The target is the bacterial flagellar protein FliL: MVNLARSGRILQTDMVFEGAHAETAESLKVIRPKVQHALILILSAETPESLQTLEGKEALAQRIRKALNALLKEDEKSGVKEVLFTNFIMQ

The starting binder is a 116-residue nanobody: QVQLVESGGGLVRTGGSLRLSCAASGSISSSLVFKWYRQAPGLQREWIATIYSSGKTRYASSVEGRFTGSRENEETVYLYLNNLEPEDTAVYYCEVVDLRRGESYWGQGTQVTVSS

Modelled complex:
């Protein structure tokens, strides 16, 4: 649960990270607190306006993928290939 | 403080083999991922292998089948270079990724020269 950019709006979202290899998932488990921290920072910087569009949600997914790969020292061919939202609720 | 020591490079003839080693020491965690790269003169550094903390390995297509990575222990890995050709001539670098610390470290490289 994340408060969007001092807006008073709250975002609840669930994500699946699709790795290029099975070892991607194991590496993300090793650094789970860093992953959670990065997600909080990224989501908290979003505005409700940016997230109301398909393009905004797609851009957010790409930013998250890039951030996770930076944490892993990988790219999308060797680390996180895709970020999928499985639940996306703004209140 | 982390130190990373590469060794095992040298001059070999075409068709020869070498074993490179990479050993990390100092203030490191238990979840290390080792990566091997090489850089030939005038070219960009090329990723060639990753050795995960589990011991599983992945290779670039340019070396798959000829190079084999293995993990001796948490802090030391090897790269076996077989059936070497002159185009394998390069400085070989080891990178260690300490996932828990969020840092990576590089060795200074070891020269591999393959003569005809």
């Amino acid at each position: 649960m994340v408060n969007l950019a001092r807006s008073g709006r709250i975002l609840q979202t669930d994500m699946v990270f699709e790795g290029a290899h099975a070892e991607t998932a194991e590496s993300l488990k090793v650094i789970r607190p860093k992953v959670q921290h990065a997600l909080i920072l990224i989501l908290s910087a979003e505005t409700p306006e940016s997230l109301q569009t398909l393009e905004g949600k797609e851009a957010l997914a790409q930013r998250i993928r890039k951030a996770l790969n930076a944490l892993l020292k990988e790219d999308e061919k060797s680390g996180v290939k895709e970020v999928l939202f499985t639940n996306f609720i703004m209140q | 403080q982390v130190q990373l020591v590469e060794s095992g490079g040298g001059l070999v003839r075409t068709g020869g083999s070498l074993r490179l080693s990479c050993a990390a020491s100092g203030s490191i965690s238990s979840s290390l991922v080792f990566k091997w790269y090489r850089q030939a003169p005038g070219l960009q550094r090329e990723w060639i292998a990753t050795i995960y903390s589990s011991g599983k390995t992945r290779y670039a297509s340019s070396v798959e089948g000829r190079f084999t990575g293995s993990r001796e222990n948490e802090e030391t890995v090897y790269l076996y270079l077989n059936n070497l050709e002159p185009e394998d001539t390069a400085v070989y670098y080891c990178e260690v990724v300490d996932l828990r610390r969020g840092e990576s470290y590089w060795g200074q490289g070891t020269q591999v020269t393959v003569s005809s």

The site combines a helical face of FliL, including Glu23, Ser27, Val30 and Leu72, with the loop residues His21, Lys73 and Glu74. The nanobody's CDR2 loop meets His21 and Glu23, CDR3 covers the patch around Val30 and Leu72, and CDR1 reaches Glu74. Numbering runs sequentially along each chain, not by an antibody scheme. None of these binders has been made or tested; all structures and outcomes are computed.

## Design 1: Gly102 to Ser

In CDR3, Gly102 only grazes FliL's Lys34 and Lys73. With serine here, the binder is predicted to bind more strongly, and this design becomes the baseline. Ser102 rests against the target's Leu71 and hydrogen-bonds to its backbone, while its own backbone bonds to Lys73. The small hydroxyl probably helps anchor the loop.

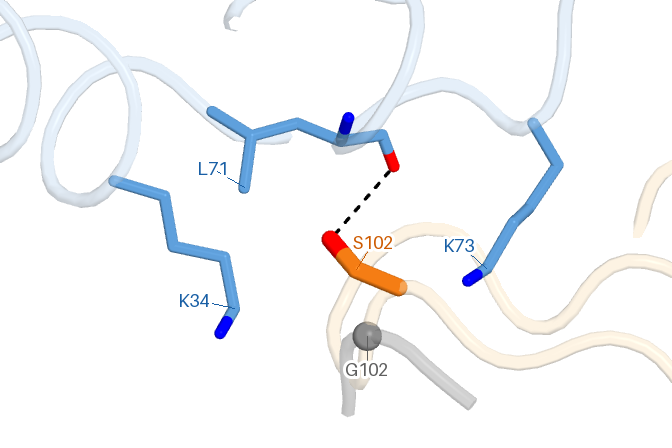
Gly102 to Ser, with the old residue in gray, the new in orange, and FliL's Lys34, Leu71 and Lys73 in blue. These views use one predicted model apiece and draw its polar contacts as dashes; some don't hold up in repeat predictions, and the text doesn't count them.

## Design 2: Lys35 to Tyr, Arg100 to Gln, Arg101 to Leu

CDR1's Lys35 forms a salt bridge with FliL's Glu74 and bonds to the Lys73 backbone. In CDR3, Arg100 touches and hydrogen-bonds to the target's Val30, while Arg101 skims Lys34. Predicted affinity falls far below the baseline. No reliable complex emerges, but the lost charge pair is one suspect.

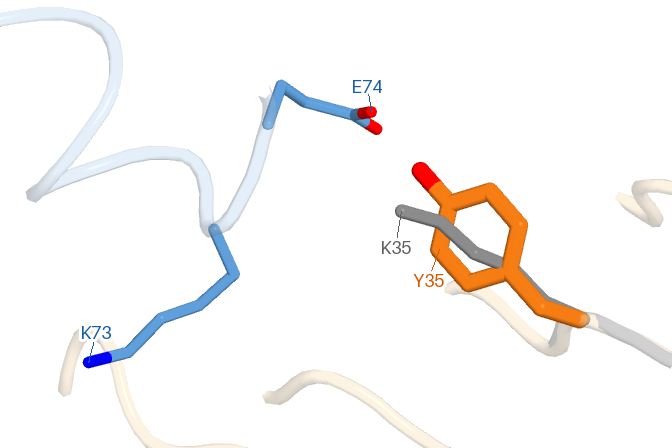
Lys35 to Tyr, overlaid on the baseline pose near FliL's Lys73 and Glu74.

## Design 3: Ser31 to Leu

Ser31, in CDR1, brushes the target's Val30. The prediction flags leucine as an affinity loss. Leu31 settles against Val30 while the binder's Arg100 loses its packing there, suggesting that they compete for space.

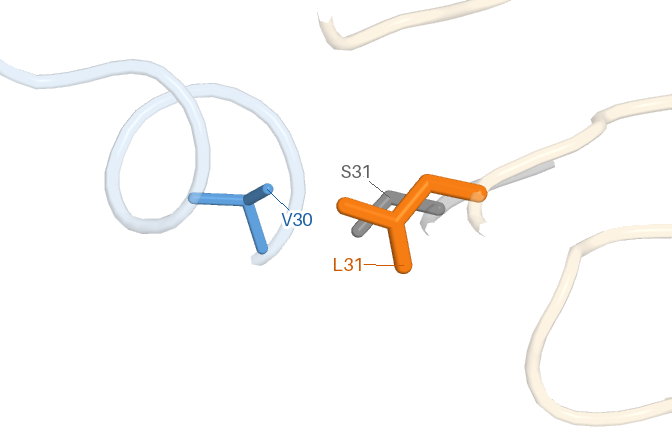
Ser31 to Leu beside FliL's Val30.

## Design 4: Tyr52 to Phe, Arg58 to Lys

In CDR2, Tyr52 leans on FliL's Glu23, and Arg58 touches and hydrogen-bonds to His21. Together, the substitutions seem to diminish modelled affinity sharply. The binder cannot be placed with confidence. Though conservative, the changes remove a hydroxyl and a guanidinium group, and either could matter.

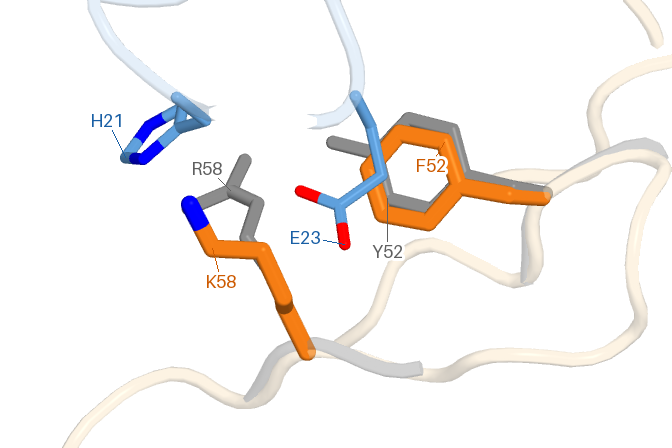
Tyr52 to Phe and Arg58 to Lys, overlaid on the baseline pose near FliL's His21 and Glu23.

## Design 5: Ser102 to Leu

Ser102 hydrogen-bonds with the target's Leu71 and Lys73. Bearing leucine instead, the binder is expected to bind far less strongly. Its placement is uncertain, but a branched, greasy side chain cannot replace the hydroxyl's bond and may crowd the site.

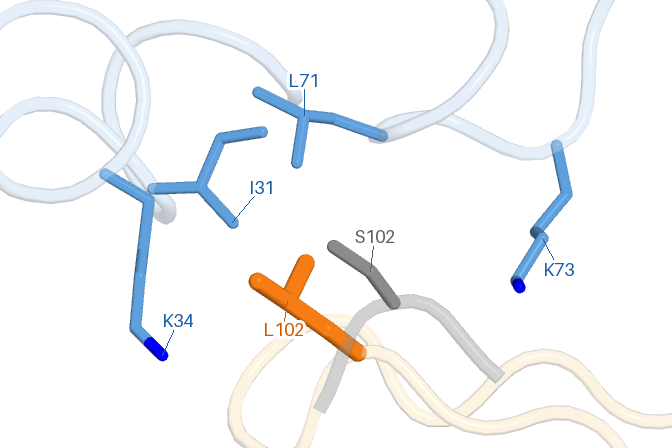
Ser102 to Leu among FliL's Ile31, Lys34, Leu71 and Lys73.

## Design 6: Tyr52 to Arg

Tyr52 lies against FliL's Glu23. With arginine, computed affinity is diminished versus the baseline. Arg52 keeps that contact and bonds to the target's Ser27, and the binder's Arg58 gains a salt bridge to Glu23. These gains do not explain the decline.

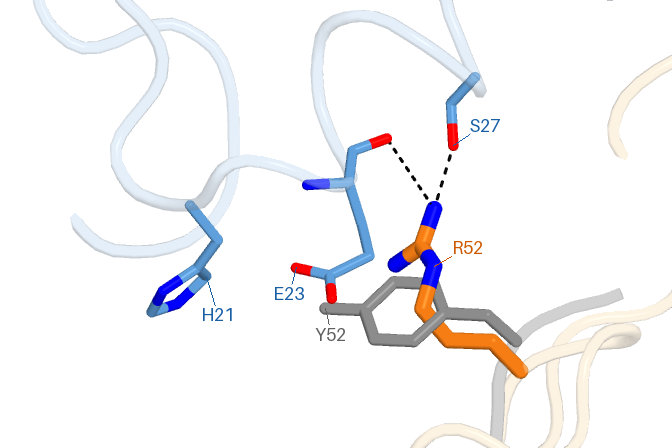
Tyr52 to Arg near FliL's His21, Glu23 and Ser27.

## Design 7: Ser102 to Asn, Ser104 to Arg

Ser102 holds the target's Leu71 and Lys73, while nearby Ser104 only skirts Lys73. This pair is flagged for a large predicted affinity loss. There is no dependable structure, though asparagine may fit poorly where serine sits.

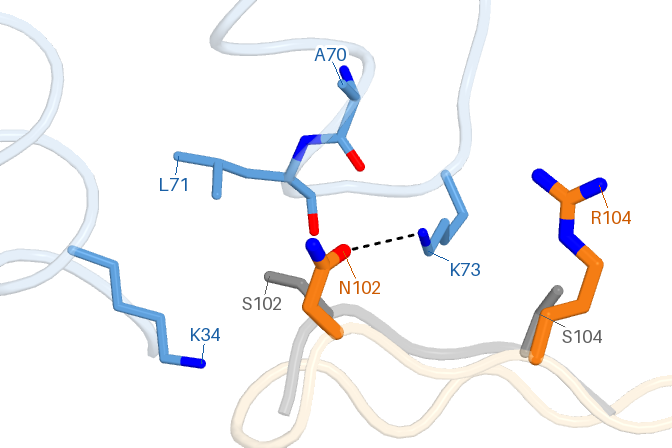
Ser102 to Asn and Ser104 to Arg near FliL's Lys34, Ala70, Leu71 and Lys73.

## Design 8: Tyr52 to Trp, Ser53 to Val

Tyr52 touches FliL's Glu23, and its neighbor Ser53 has no lasting contact. The pair seems to enhance predicted affinity, and both substitutions join the baseline.

Trp52 spans the target's His21 and Glu23, and Val53 just reaches Glu26. The binder's Ser54 now hydrogen-bonds to Glu26, while Arg58 trades its His21 hydrogen bond for a salt bridge with Glu23. A broader ring and a resettled loop may both contribute.

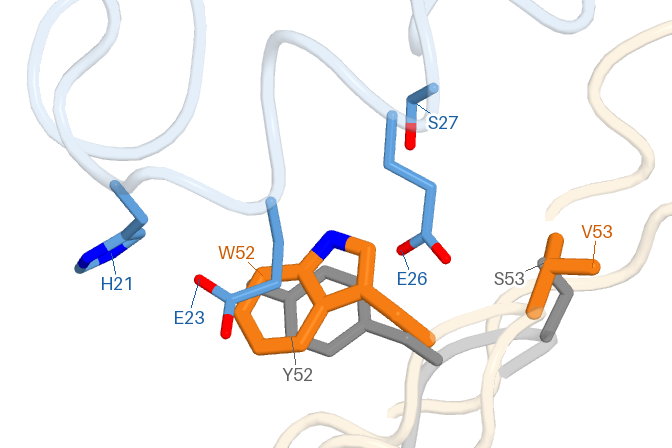
Tyr52 to Trp and Ser53 to Val near FliL's His21, Glu23, Glu26 and Ser27.

## Design 9: Ser31 to Gly

Ser31 sits at the edge of the target's Val30. Bearing glycine, the binder is predicted to bind about as strongly, so the baseline keeps serine. The glancing contact persists, and the binder's Lys35 loses its bond to FliL's Lys73 at no apparent cost.

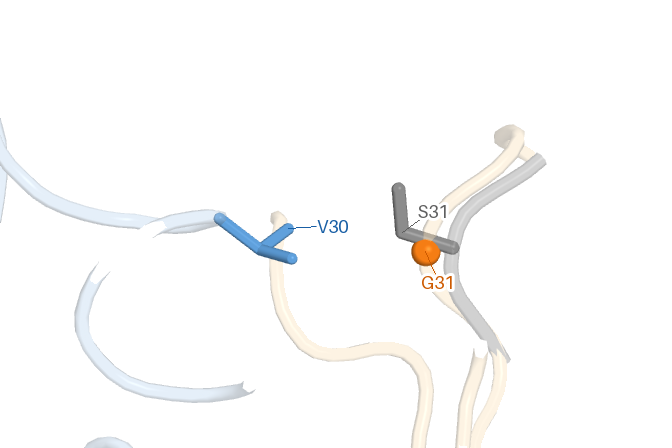
Ser31 to Gly beside FliL's Val30.

## Design 10: Arg101 to Leu

Arg101 makes only faint contact with FliL's Lys34. Modelled affinity is retained with leucine, and the baseline stays. Leu101 is just as peripheral, so the positive charge looks dispensable.

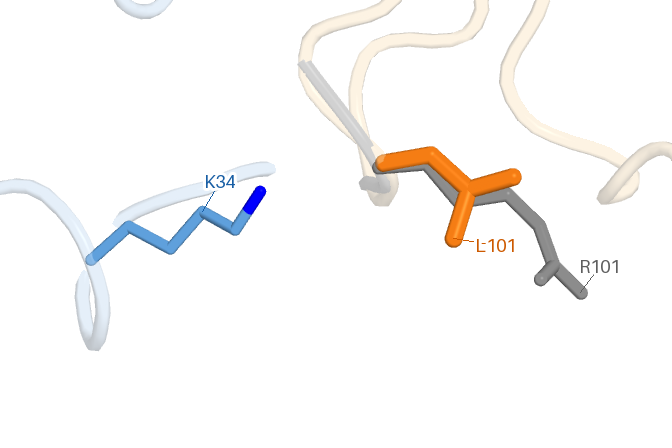
Arg101 to Leu beside FliL's Lys34.

## Design 11: Ser102 to Gln

In this baseline, Ser102 bonds to the target's Lys34 as well as Leu71 and Lys73. The prediction flags an affinity loss for glutamine. Gln102 keeps the Leu71 and Lys73 bonds but merely rests against Lys34, and the binder's Arg100 loses its backbone bond to that lysine. The longer side chain probably disturbs the local fit.

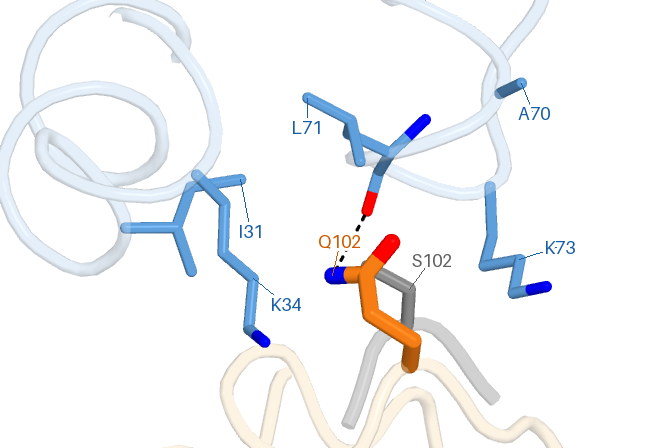
Ser102 to Gln near FliL's Lys34, Leu71 and Lys73.

## Design 12: Lys35 to Glu, Val53 to Tyr, Val97 to Trp

Lys35 engages FliL's Lys73 and Glu74, Val53 grazes Glu26, and CDR3's Val97 lies against Lys73. The trio seems to cut predicted affinity severely. No trustworthy arrangement results; repulsion between Glu35 and the target's Glu74 is plausible, as is crowding by the new rings.

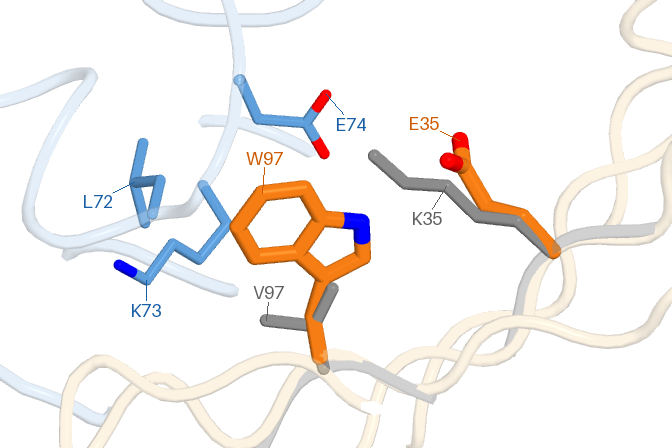
Lys35 to Glu and Val97 to Trp, overlaid on the baseline pose near FliL's Leu72, Lys73 and Glu74.

## Design 13: Trp52 to Arg, Arg58 to Gln, Arg101 to Glu

Trp52 and Arg58 cover the target's His21 and Glu23, with Arg58 supplying a salt bridge, while Arg101 skims Lys34. So substituted, the binder is expected to bind much more weakly. Its contacts are unresolved, but losing both ring and charge pair could undo CDR2's hold.

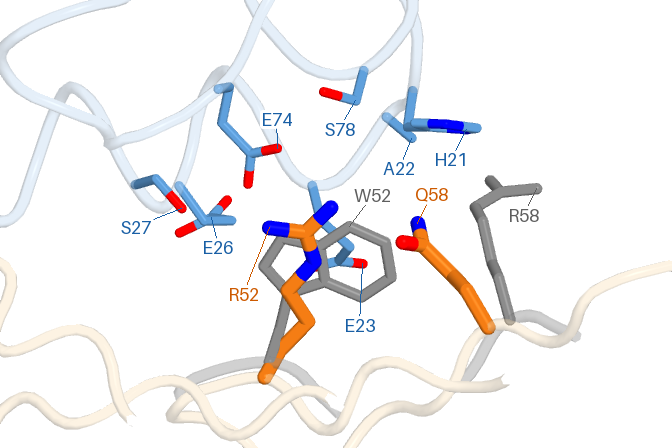
Trp52 to Arg and Arg58 to Gln near FliL's His21, Glu23, Glu26 and Ser27.

## Design 14: Ser31 to Ala, Lys56 to Asn, Arg100 to Trp

Ser31 brushes FliL's Val30, and CDR2's Lys56 rests on Glu23. Arg100 lies against the target's Val30 and hydrogen-bonds with it and Lys34. Computed affinity improves over the baseline, and all three substitutions carry forward.

Trp100 spreads over FliL's Ile31, Pro33 and Lys34, keeping the backbone bond to Lys34. Asn56 adds a hydrogen bond to Glu23, and Ala31 stays peripheral. Elsewhere, the binder's Val53 gains a backbone bond to Glu26, and Lys35 loses its Lys73 bond. A large ring plausibly suits this largely nonpolar patch, though no substitution can take sole credit.

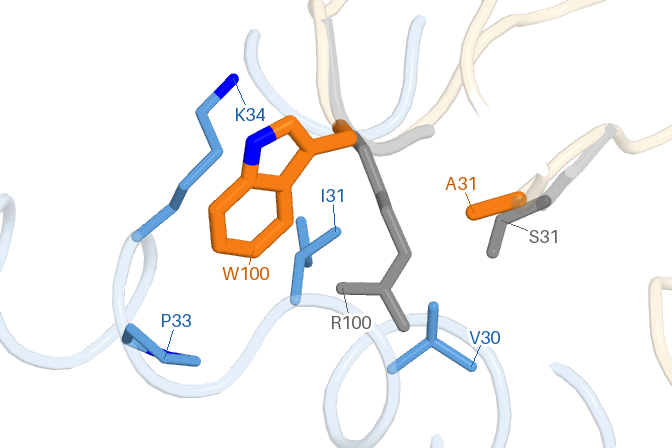
Arg100 to Trp and Ser31 to Ala near FliL's Val30, Ile31, Pro33 and Lys34.

## Design 15: Lys35 to Gly, Ser54 to Tyr, Glu103 to Arg

Lys35 pairs with FliL's Glu74, Ser54 bonds to Glu26, and CDR3's Glu103 hardly reaches Lys73. The flag here is a steep loss of predicted affinity. The binding geometry is unclear, but glycine cannot form the salt bridge, and tyrosine may be too large to replace serine.

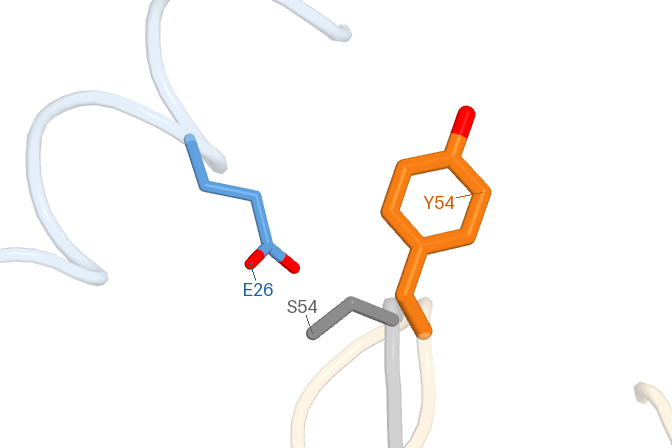
Ser54 to Tyr, overlaid on the baseline pose beside FliL's Glu26.

## Design 16: Lys35 to Gly, Arg58 to Ser, Leu99 to Trp

Lys35 and Arg58 pair with the target's Glu74 and Glu23, while CDR3's Leu99 nestles against Ser27 and Leu72. These changes seem to diminish modelled affinity greatly. Without a convincing complex, the missing salt bridges and added bulk remain only likely causes.

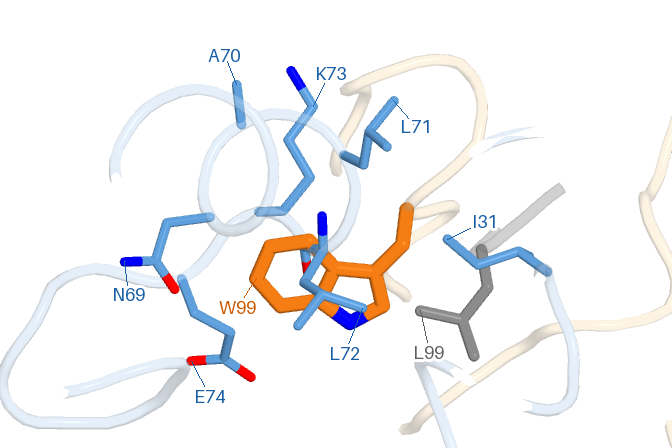
Leu99 to Trp, overlaid on the baseline pose near FliL's Ile31, Leu71, Leu72 and Lys73.

## Design 17: Trp52 to Tyr, Trp100 to Gly

Trp52 covers FliL's His21 and Glu23, and Trp100 covers Ile31, Pro33 and Lys34. With both replaced, the binder is predicted to bind less strongly. Tyr52 touches only Glu23, and Gly100 keeps only the backbone bond to Lys34. The binder's Arg58 regains its His21 bond, but Asn56 loses its bond to Glu23. Reduced aromatic packing is a likely reason.

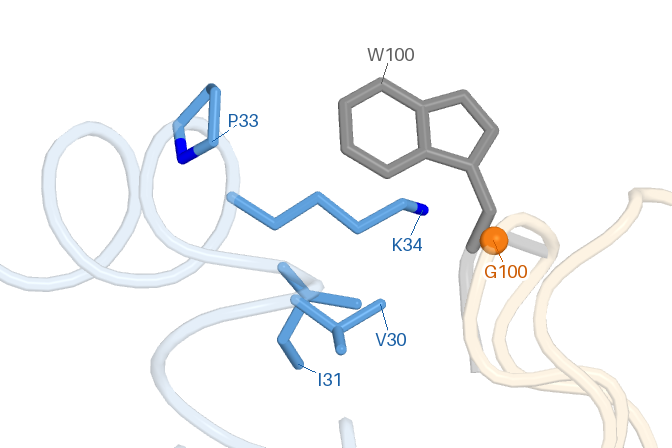
Trp100 to Gly near FliL's Val30, Ile31, Pro33 and Lys34.

## Design 18: Ile28 to Leu

Ile28, in CDR1, has no persistent contact with FliL. Predicted affinity is about the same with leucine, and the baseline stands. Leu28 also stays off the target, which probably explains the indifference.

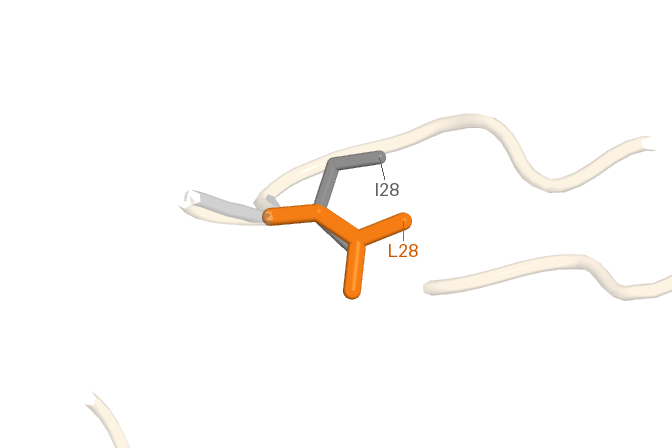
Ile28 to Leu, with no FliL residue close enough to draw.

## What FliL wants from a binder

The best overall is Design 14, which carries Ser31 to Ala, Tyr52 to Trp, Ser53 to Val, Lys56 to Asn, Arg100 to Trp and Gly102 to Ser. It is predicted to bind far better than the start, with moderate confidence in the modelled interface.

Its sequence is: QVQLVESGGGLVRTGGSLRLSCAASGSISSALVFKWYRQAPGLQREWIATIWVSGNTRYASSVEGRFTGSRENEETVYLYLNNLEPEDTAVYYCEVVDLWRSESYWGQGTQVTVSS

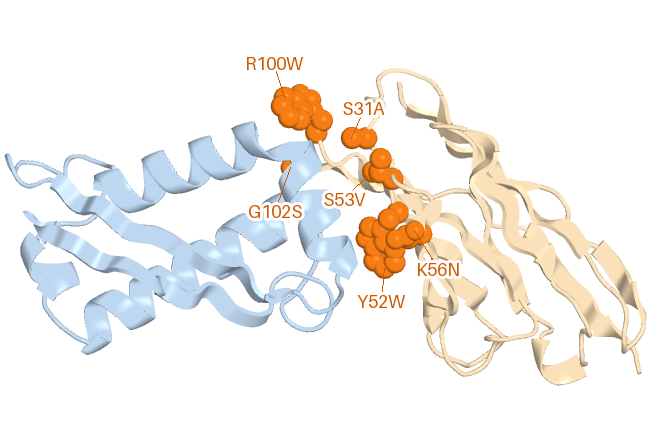
The final complex, with FliL in pale blue, the binder in pale orange and side chains that differ from the start as orange spheres.

The predictions favor broad aromatic contacts supported by compact hydrogen-bonding residues. Tryptophan at binder position 52 covers FliL's His21 and Glu23, and at 100 it covers Ile31, Pro33 and Lys34, although each arrives alongside other substitutions. The clearest single preference is serine at 102, facing the target's Leu71 backbone, where glycine, glutamine and especially leucine fare worse. The binder's Ser54 and Asn56 supply hydrogen bonds to Glu26 and Glu23, while its aliphatic Val97 and Leu99 sit against Lys73 and Leu72.

The predictions also favor keeping the binder's Lys35 and Arg58 opposite the acidic Glu74 and Glu23. Every design replacing either fares far worse, though always with other changes present. They argue against leucine at binder position 31 and arginine at 52, while leucine at 28 or 101 makes little difference.